The target was a polymerase nucleotidyl transferase domain-containing protein from Pseudomonadota, possibly a single domain of it.

Target sequence: MSSDSDRPALHLPARYLAIVKDILRRYLPHAEVWAYGSRVNGDHYDASDLDLVVRQPDDLTRRQPDLDEIAAAFSDSDLPILVQIVDWARIPDAFREEIEAGYMVLQRVDSSTLSPPASSTPTSAPCRSSGR

Starting binder, an 84-residue miniprotein: SSMEMLARVFLKENLPPAYEAYLVYFEFEPSMSRGARRAVKRFMLKKFQEELSVEKVKKVIEYIRKYGKGEISDEEFVKLIDAL

Here is the predicted structure of the unmutated complex.
Amino acid sequence: MSSDSDRPALHLPARYLAIVKDILRRYLPHAEVWAYGSRVNGDHYDASDLDLVVRQPDDLTRRQPDLDEIAAAFSDSDLPILVQIVDWARIPDAFREEIEAGYMVLQRVDSSTLSPPASSTPTSAPCRSSGR
Amino acid sequence: SSMEMLARVFLKENLPPAYEAYLVYFEFEPSMSRGARRAVKRFMLKKFQEELSVEKVKKVIEYIRKYGKGEISDEEFVKLIDAL
């Protein structure tokens, strides 16, 4: 795809997405998380896995500690689907290429989260001198 | 599928033991329960994130064959795979 606007949408019921995002915020508050696989490319079933990859945007070689604990948190949740999570820093280049061919950003470390404390979301920010 | 994507990765990374395990998995996959299939996927994903142990891959192949022949139950198969 030649532009970000052409990326596939994530096929996941909103209530499942809310649970996923809550777990990600709690265990991975400073990581970027991408979804890939069947729920992104439109080739999914209701019970299909949700495939996630964790990335450290300030250093893509830095490994995420506690990956087993995060996997356990998903397994212990009320989600009726399996969530598989891998670490960008630990997978081989061929795997990264497969993910890059079709993904959706599920959680971002936004530069606006580094803005003055008056804005924890983009909607209420007063005039900002930092270039937003 | 996820396993087909992993097979492409095994070939590109030149990982013959892992690709052999995929071929054995593919042979028996139609008769495997969902739990058994998920256990093999967990192993393959985990072993990408750790260095691939040839000894552990050989055990996965052995367990898949025993399971496909009915020599071990679903529950026993999942436990054996997850213990690797």
């Amino acid at each position: 795809m030649s532009s970000d606007s052409d990326r596939p949408a994530l096929h996941l019921p909103a209530r499942y997405l809310a649970i996923v995002k809550d777990i990600l915020r709690r265990y991975l508050p400073h990581a970027e998380v991408w979804a890939y696989g069947s729920r992104v490319n439109g080739d999914h079933y209701d019970a299909s896995d949700l495939d996630l990859v964790v990335r450290q945007p300030d250093d893509l070689t830095r490994r995420q500690p506690d990956l087993d604990e995060i996997a356990a948190a998903f397994s212990d949740s009320d989600l009726p689907i399996l969530v598989q999570i891998v670490d960008w820093a630990r997978i081989p280049d061929a795997f990264r290429e497969e993910i890059e061919a079709g993904y959706m950003v599920l959680q971002r470390v936004d530069s606006s989260t580094l803005s003055p404390p008056a804005s924890s979301t983009p909607t209420s920010a007063p005039c900002r001198s930092s270039g937003r | 599928s996820s396993m087909e994507m992993l097979a492409r990765v095994f070939l590109k990374e030149n990982l013959p033991p892992a690709y052999e395990a995929y071929l054995v998995y593919f042979e028996f996959e139609p008769s495997m329960s969902r739990g058994a299939r998920r256990a093999v996927k967990r192993f393959m994903l985990k072993k990408f994130q750790e260095e691939l142990s040839v000894e552990k891959v050989k055990k996965v192949i052995e367990y898949i064959r025993k399971y496909g022949k009915g020599e071990i139950s679903d529950e026993e198969f999942v436990k054996l795979i997850d213990a690797l």

The site on the target combined a nonpolar patch (P92, A94 and F95) bordered by acidic E97 and E98, a strand running from Q84 to D87, and another acidic pair, D49 and D51. The binder met it with helices 1 and 3. All structures and effects described here were predicted, and none rests on a binding measurement.

Each mutant was built from and compared with the current lead, initially the starting binder. Changes and numbered positions always refer to the binder.

## Mutant 1

Grafting E to W at position 13 and R to S at position 38 onto the current lead loosened its predicted grip. E13 had rested against target P92 and A94 and hydrogen-bonded to the A94 backbone, while R38 lay against target L82. The mutant could not be placed reliably, so its contacts were unknown.

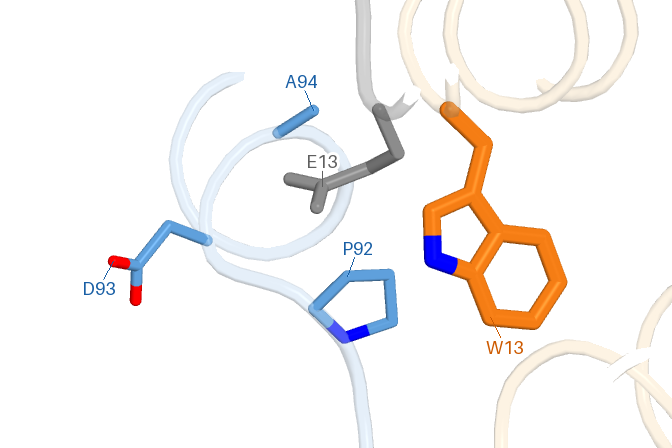
E to W at position 13 beside target P92, D93 and A94, with the old side chain gray, the new one orange and target residues blue. The close-ups each come from a single predicted structure, whose polar contacts are dashed; the discussion ignores those that don't recur across predictions.

## Mutant 2

According to the prediction, V to L at position 9, R to W at position 42 and L to Y at position 45 made binding far worse. V9 had touched target A94 and F95, L45 had covered target Q84, V86 and F95, and R42 had only grazed Q84. Larger side chains may have crowded the interface, but no dependable arrangement emerged to confirm this.

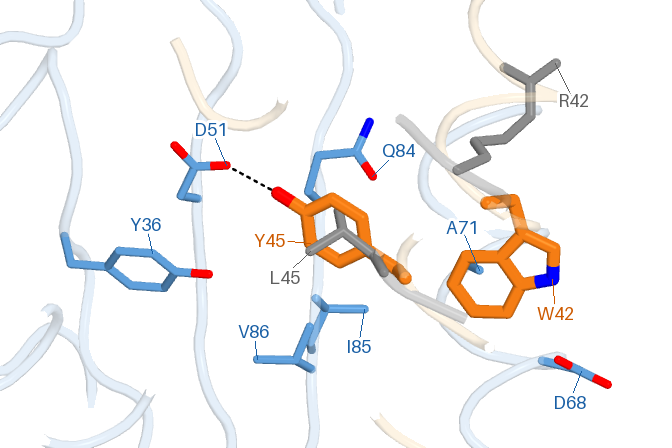
L to Y at position 45 and R to W at position 42, near target Q84, I85 and V86.

## Mutant 3

With M to N at position 5, V to M at position 9 and E to G at position 13, predicted binding was severely compromised. The original residues had together covered target P92, A94, F95 and E98. The new placement was uncertain, though polar asparagine and helix-weakening glycine could both have suited this helical face poorly.

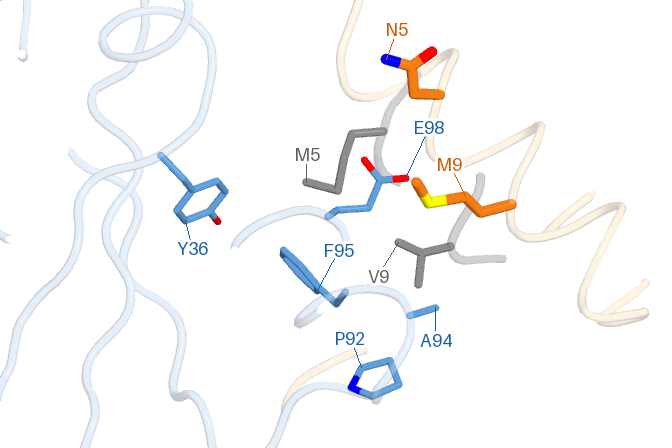
V to M at position 9 and M to N at position 5, overlaid on the earlier design's pose near target A94, F95 and E98.

## Mutant 4

The computed affinity conferred by M to I at position 5 and K to N at position 41 trailed far behind that of the current lead. M5 had contacted target F95 and E98, and K41 had formed salt bridges with target D49 and D51. Losing that positive charge was a plausible cost, although no trustworthy complex was obtained.

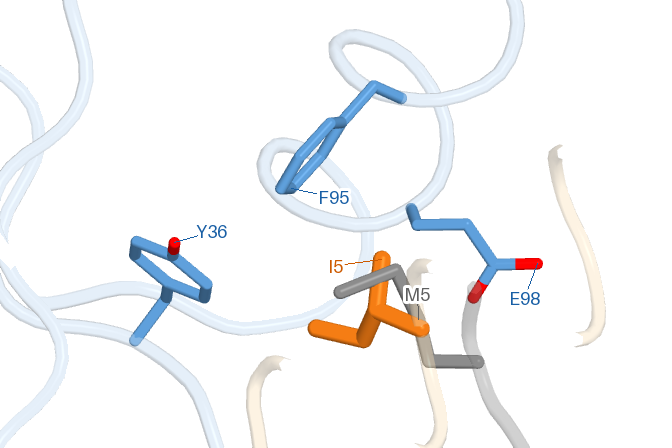
M to I at position 5, near target Y36, F95 and E98.

## Mutant 5

The mutant with R to H at position 8 and K to Y at position 41 was expected to bind less avidly. H8 only brushed target E98, where R8 had made a salt bridge, and Y41 offered a hydrogen bond to target D51 in place of the bridges to D49 and D51. Weaker charge pairing probably explained the decline.

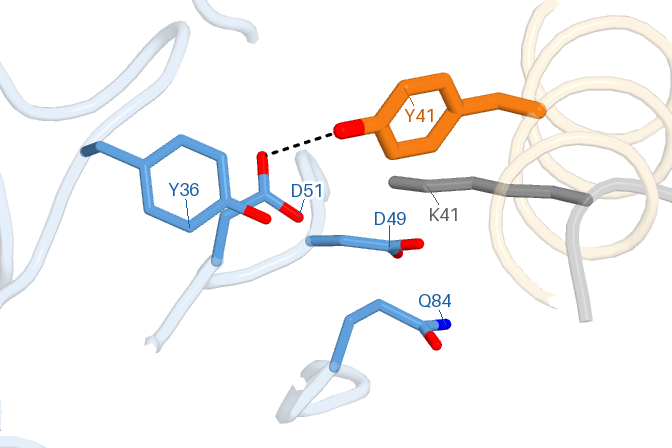
K to Y at position 41, near target D49 and D51.

## Mutant 6

In the prediction, R to L at position 38 and F to Y at position 48 made binding much weaker. R38 had leaned on target L82, and F48 on target P92 and F95. A tyrosine hydroxyl can be costly to bury against nonpolar groups, but without a credible pose this explanation remained a guess.

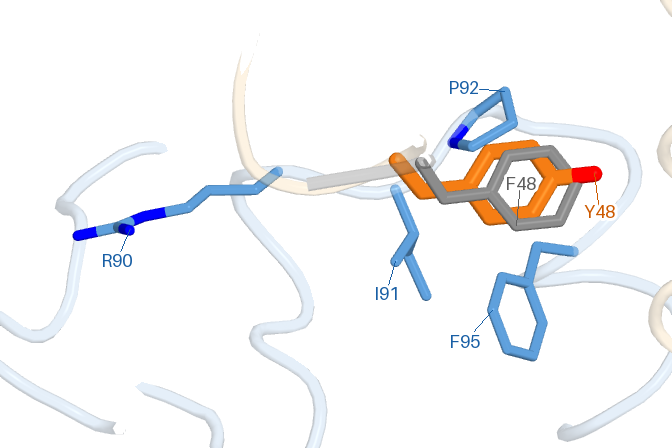
F to Y at position 48, near target I91, P92 and F95.

## Mutant 7

Introducing M to L at position 5, R to V at position 38 and Q to N at position 49 greatly loosened the modelled grip. Q49 had touched target V86 and R90 and hydrogen-bonded to the D87 backbone, which shorter asparagine might not reach. The binder's placement was unresolved, and the other changes could equally have contributed.

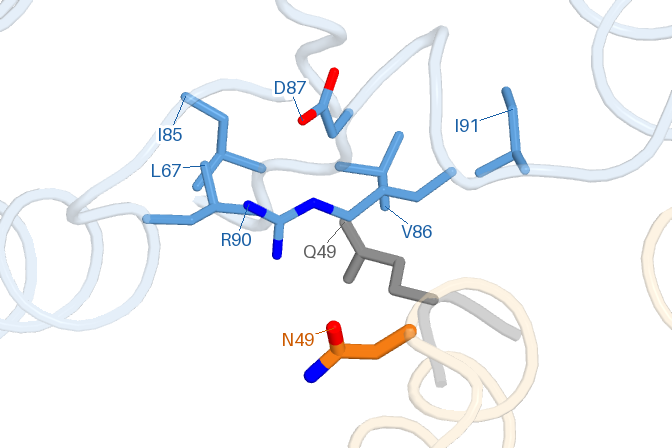
Q to N at position 49, overlaid on the earlier design's pose near target V86, D87 and R90.

## Mutant 8

The mutant combining R to N at position 8, V to W at position 9 and K to Y at position 41 was predicted to bind far worse. It removed the charges paired with target E98, D49 and D51 and put a bulky ring where valine had met target A94 and F95. Either could have hurt, but no reliable structure distinguished them.

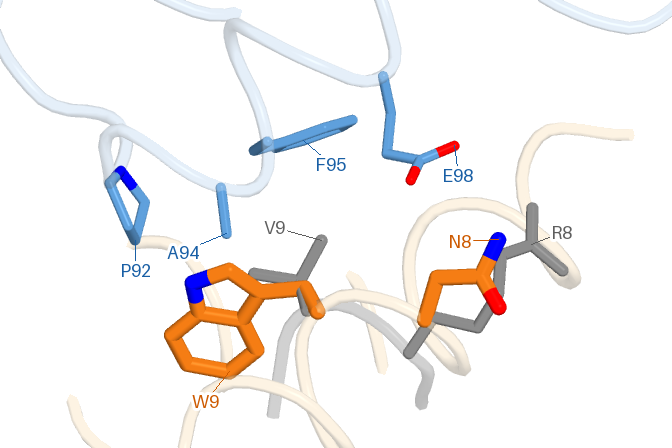
V to W at position 9 and R to N at position 8, near target A94, F95 and E98.

## Mutant 9

With L to I at position 6, V to A at position 9 and R to S at position 38, predicted binding was greatly improved. I6 still met target F95, and A9 still met target A94 and F95. S38 exchanged contact with target L82 for a hydrogen bond to D49 and another, through its own backbone, to Q84.

Binder M5 also gained contact with target Y36 and I99, and binder R8 settled against target E98. Helix 1 may have seated more closely, though no single change could be credited. This mutant became the current lead.

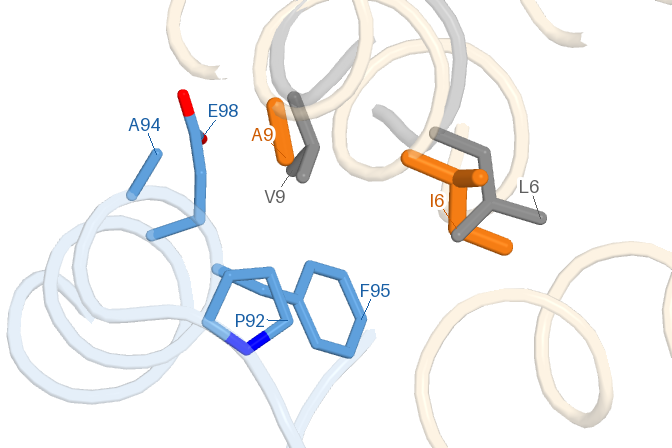
V to A at position 9 and L to I at position 6, near target A94 and F95.

## Mutant 10

The computed affinity conferred by S to R at position 38 and F to L at position 48 exceeded that of the current lead. The restored arginine replaced serine's hydrogen bonds with a salt bridge to target D49, a hydrogen bond to the A47 backbone and contact with L82. L48 kept target P92 and F95 but lost I91, and binder K41 lost some packing.

A long, positive side chain plausibly suited the acidic loop, although its effect was not separated from leucine's. Both changes were carried forward.

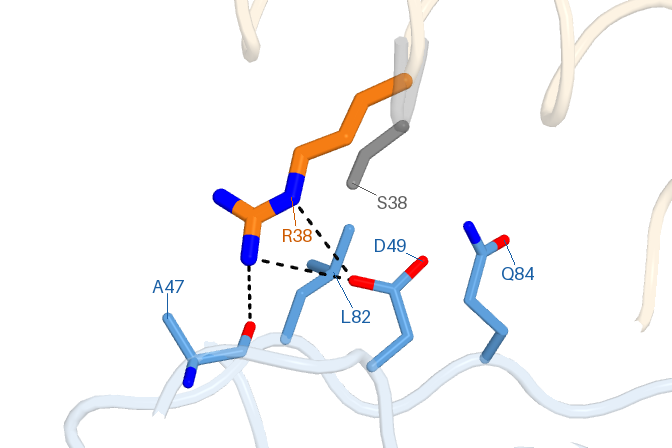
S to R at position 38, near target A47, D49, L82 and Q84.

## Mutant 11

The mutant with I to L at position 6, E to I at position 13 and R to K at position 34 was expected to bind far less avidly. L6 kept target F95, but I13 lost target A94 while retaining P92, and K34 lost target A47. Isoleucine, which branches near the backbone, may have fitted poorly beside A94.

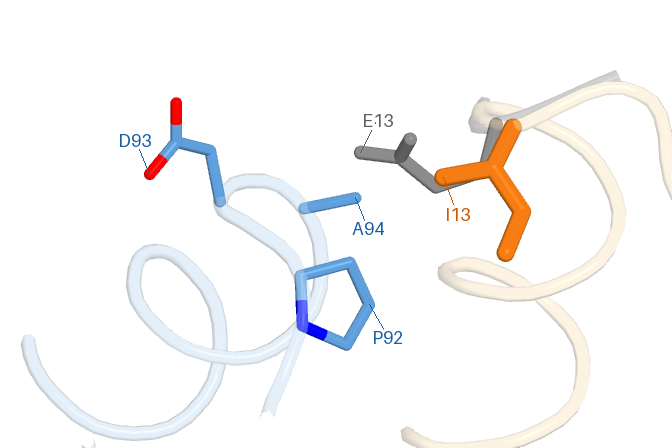
E to I at position 13, near target P92, D93 and A94.

## Mutant 12

Changing S to D at position 1 and R to H at position 34 made little difference to predicted binding. Position 1 traded a backbone hydrogen bond to target D43 for a hydrogen bond to the target's own S38. H34 left target A47 and merely skimmed Y45. Neither change was kept.

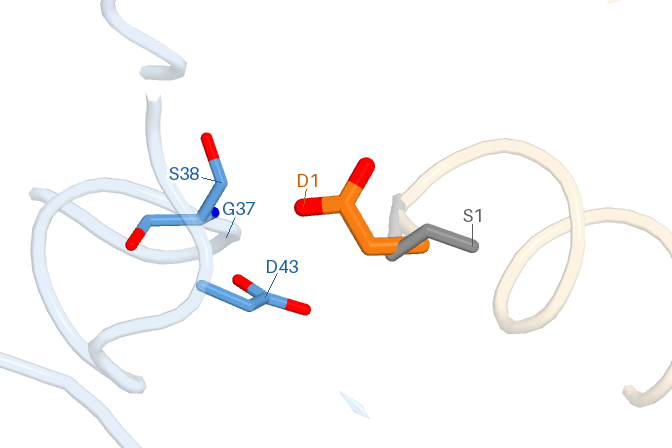
S to D at position 1, near target G37, S38 and D43.

## Mutant 13

Grafting R to V at position 34 and K to R at position 69 onto the current lead left its modelled grip about the same. V34 gave up target A47, suggesting that this contact was dispensable. Position 69, on helix 4, had no lasting target contact either way. The current lead stood.

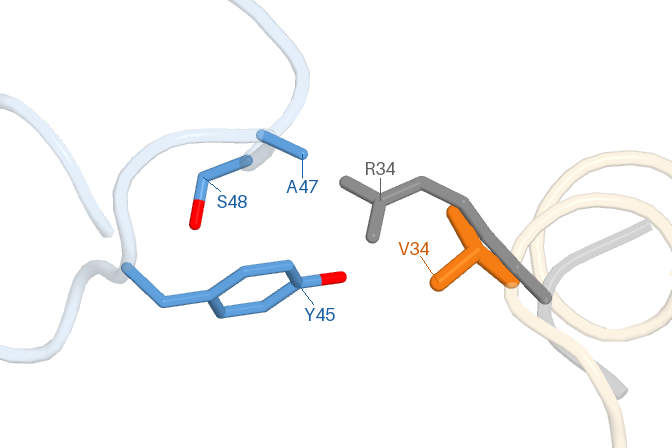
R to V at position 34, near target Y45, A47 and S48.

## Mutant 14

According to the prediction, the mutant with E to M at position 13 and V to I at position 40 bound much like the current lead, and it was not adopted. M13 lost the hydrogen bond but still lay against target P92 and A94, while position 40 stayed out of steady contact. Covering both target residues therefore seemed more important than the bond.

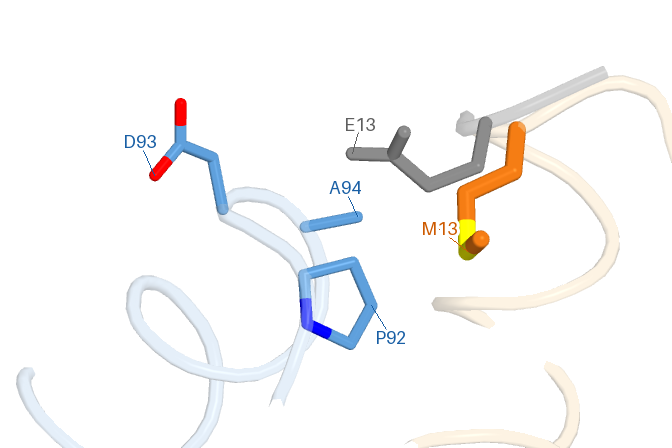
E to M at position 13, near target P92, D93 and A94.

## Mutant 15

With F to V at position 26 and K to R at position 46, predicted binding improved. Neither position, on helices 2 and 3 respectively, touched the target consistently before or after, so the contacts did not explain the gain. Both changes joined the current lead.

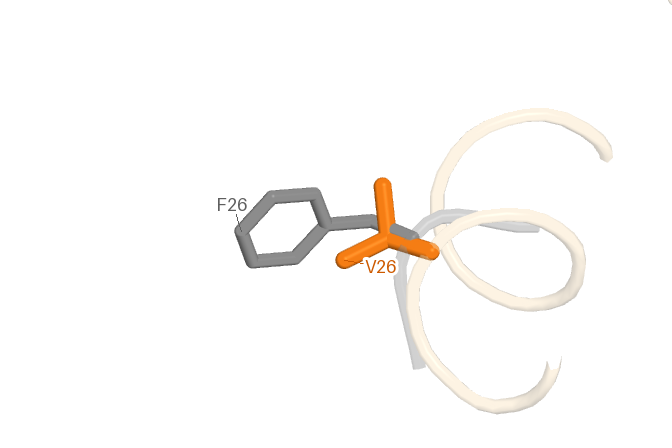
F to V at position 26, with no target residue close enough to draw.

## Mutant 16

The computed affinity conferred by E to K at position 13 and R to E at position 38 fell far below that of the current lead. K13 lost target A94. E38 gave up arginine's contacts and put a negative charge beside target D49, and binder R34 lost its hydrogen bond to the target A47 backbone. Repulsion probably compounded the lost packing.

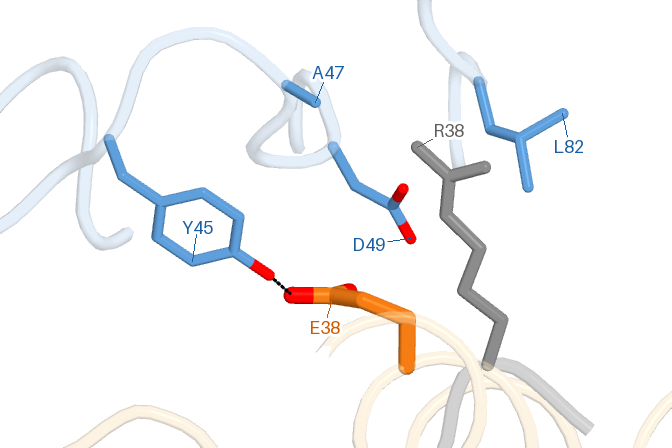
R to E at position 38, near target A47, D49 and L82.

## Mutant 17

The mutant with R to V at position 34 and K to M at position 66 was expected to bind about as well as the current lead, which was retained. Position 66 made no persistent target contact in either form. V34 lost the hydrogen bond to the target A47 backbone, again suggesting a minor role for this position.

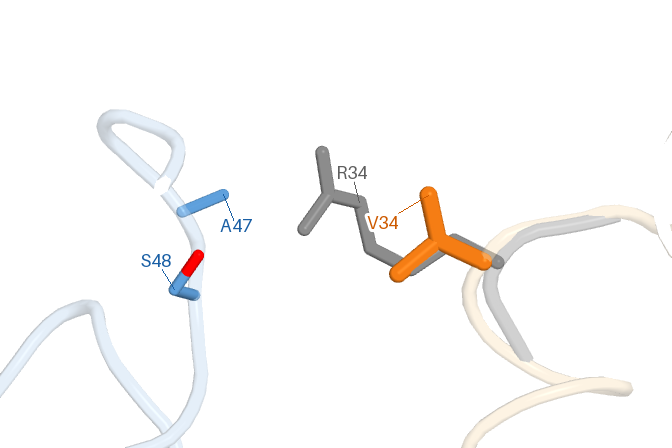
R to V at position 34, near target A47 and S48.

## Mutant 18

In the prediction, E to D at position 4 and M to F at position 5 made binding much weaker. Position 4 stayed off the interface, while F5 kept methionine's contacts with target Y36, E98 and I99 and added F95. Other contacts appeared too, although binder R34 lost its hydrogen bond, so contacts alone explained little. The rigid ring may have strained the fit, or aspartate may have destabilized helix 1.

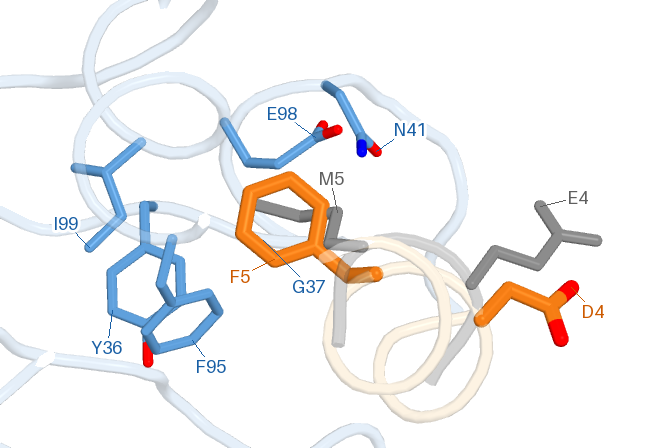
M to F at position 5 and E to D at position 4, near target Y36, F95, E98 and I99.

## Mutant 19

Introducing I to L at position 6 and A to V at position 9 left the predicted grip essentially unchanged, and neither change was kept. Both positions held their target partners. Binder M5 traded target I99 for F95, which binder L45 also reached. These reversals undid two changes from mutant 9, suggesting that any benefit from that pair depended on the surrounding sequence.

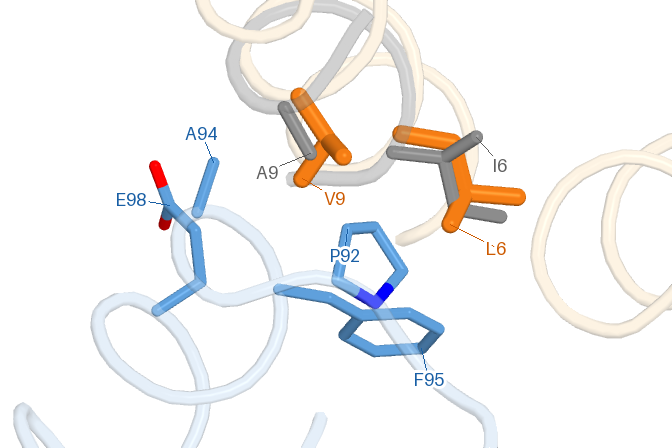
A to V at position 9 and I to L at position 6, near target A94 and F95.

## The final design and what the target favored

Mutant 15 was the best overall and was predicted to bind far better than the start. It carried L to I at position 6, V to A at position 9, F to V at position 26, K to R at position 46 and F to L at position 48.

Final sequence: SSMEMIARAFLKENLPPAYEAYLVYVEFEPSMSRGARRAVKRFMLRKLQEELSVEKVKKVIEYIRKYGKGEISDEEFVKLIDAL

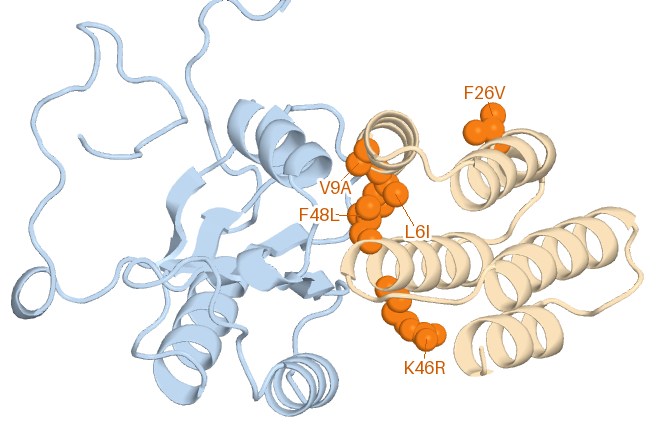
The final complex, with the target pale blue, the binder pale orange and side chains that differ from the start as orange spheres.

The predictions favored modest nonpolar side chains over target P92, A94 and F95: isoleucine or leucine at position 6, alanine or valine at 9, and leucine at 48. Flexible methionine at 5 reached target Y36 and I99, and either glutamate or methionine at 13 covered P92 and A94. Along the target strand, the best design kept leucine at 45 and a hydrogen-bonding glutamine at 49.

Around this core, the predictions favored complementary charge, with binder R8 facing target E98, binder R38 facing target D49, and binder K41 facing target D49 and D51. Position 34 tolerated more variety. Because changes always came in groups, the warnings remained inferences: avoid bulky aromatics at positions 5, 9 and 45, side chains at 13 that abandon target A94, loss of positive charge at 8 or 41, and a negative charge at 38.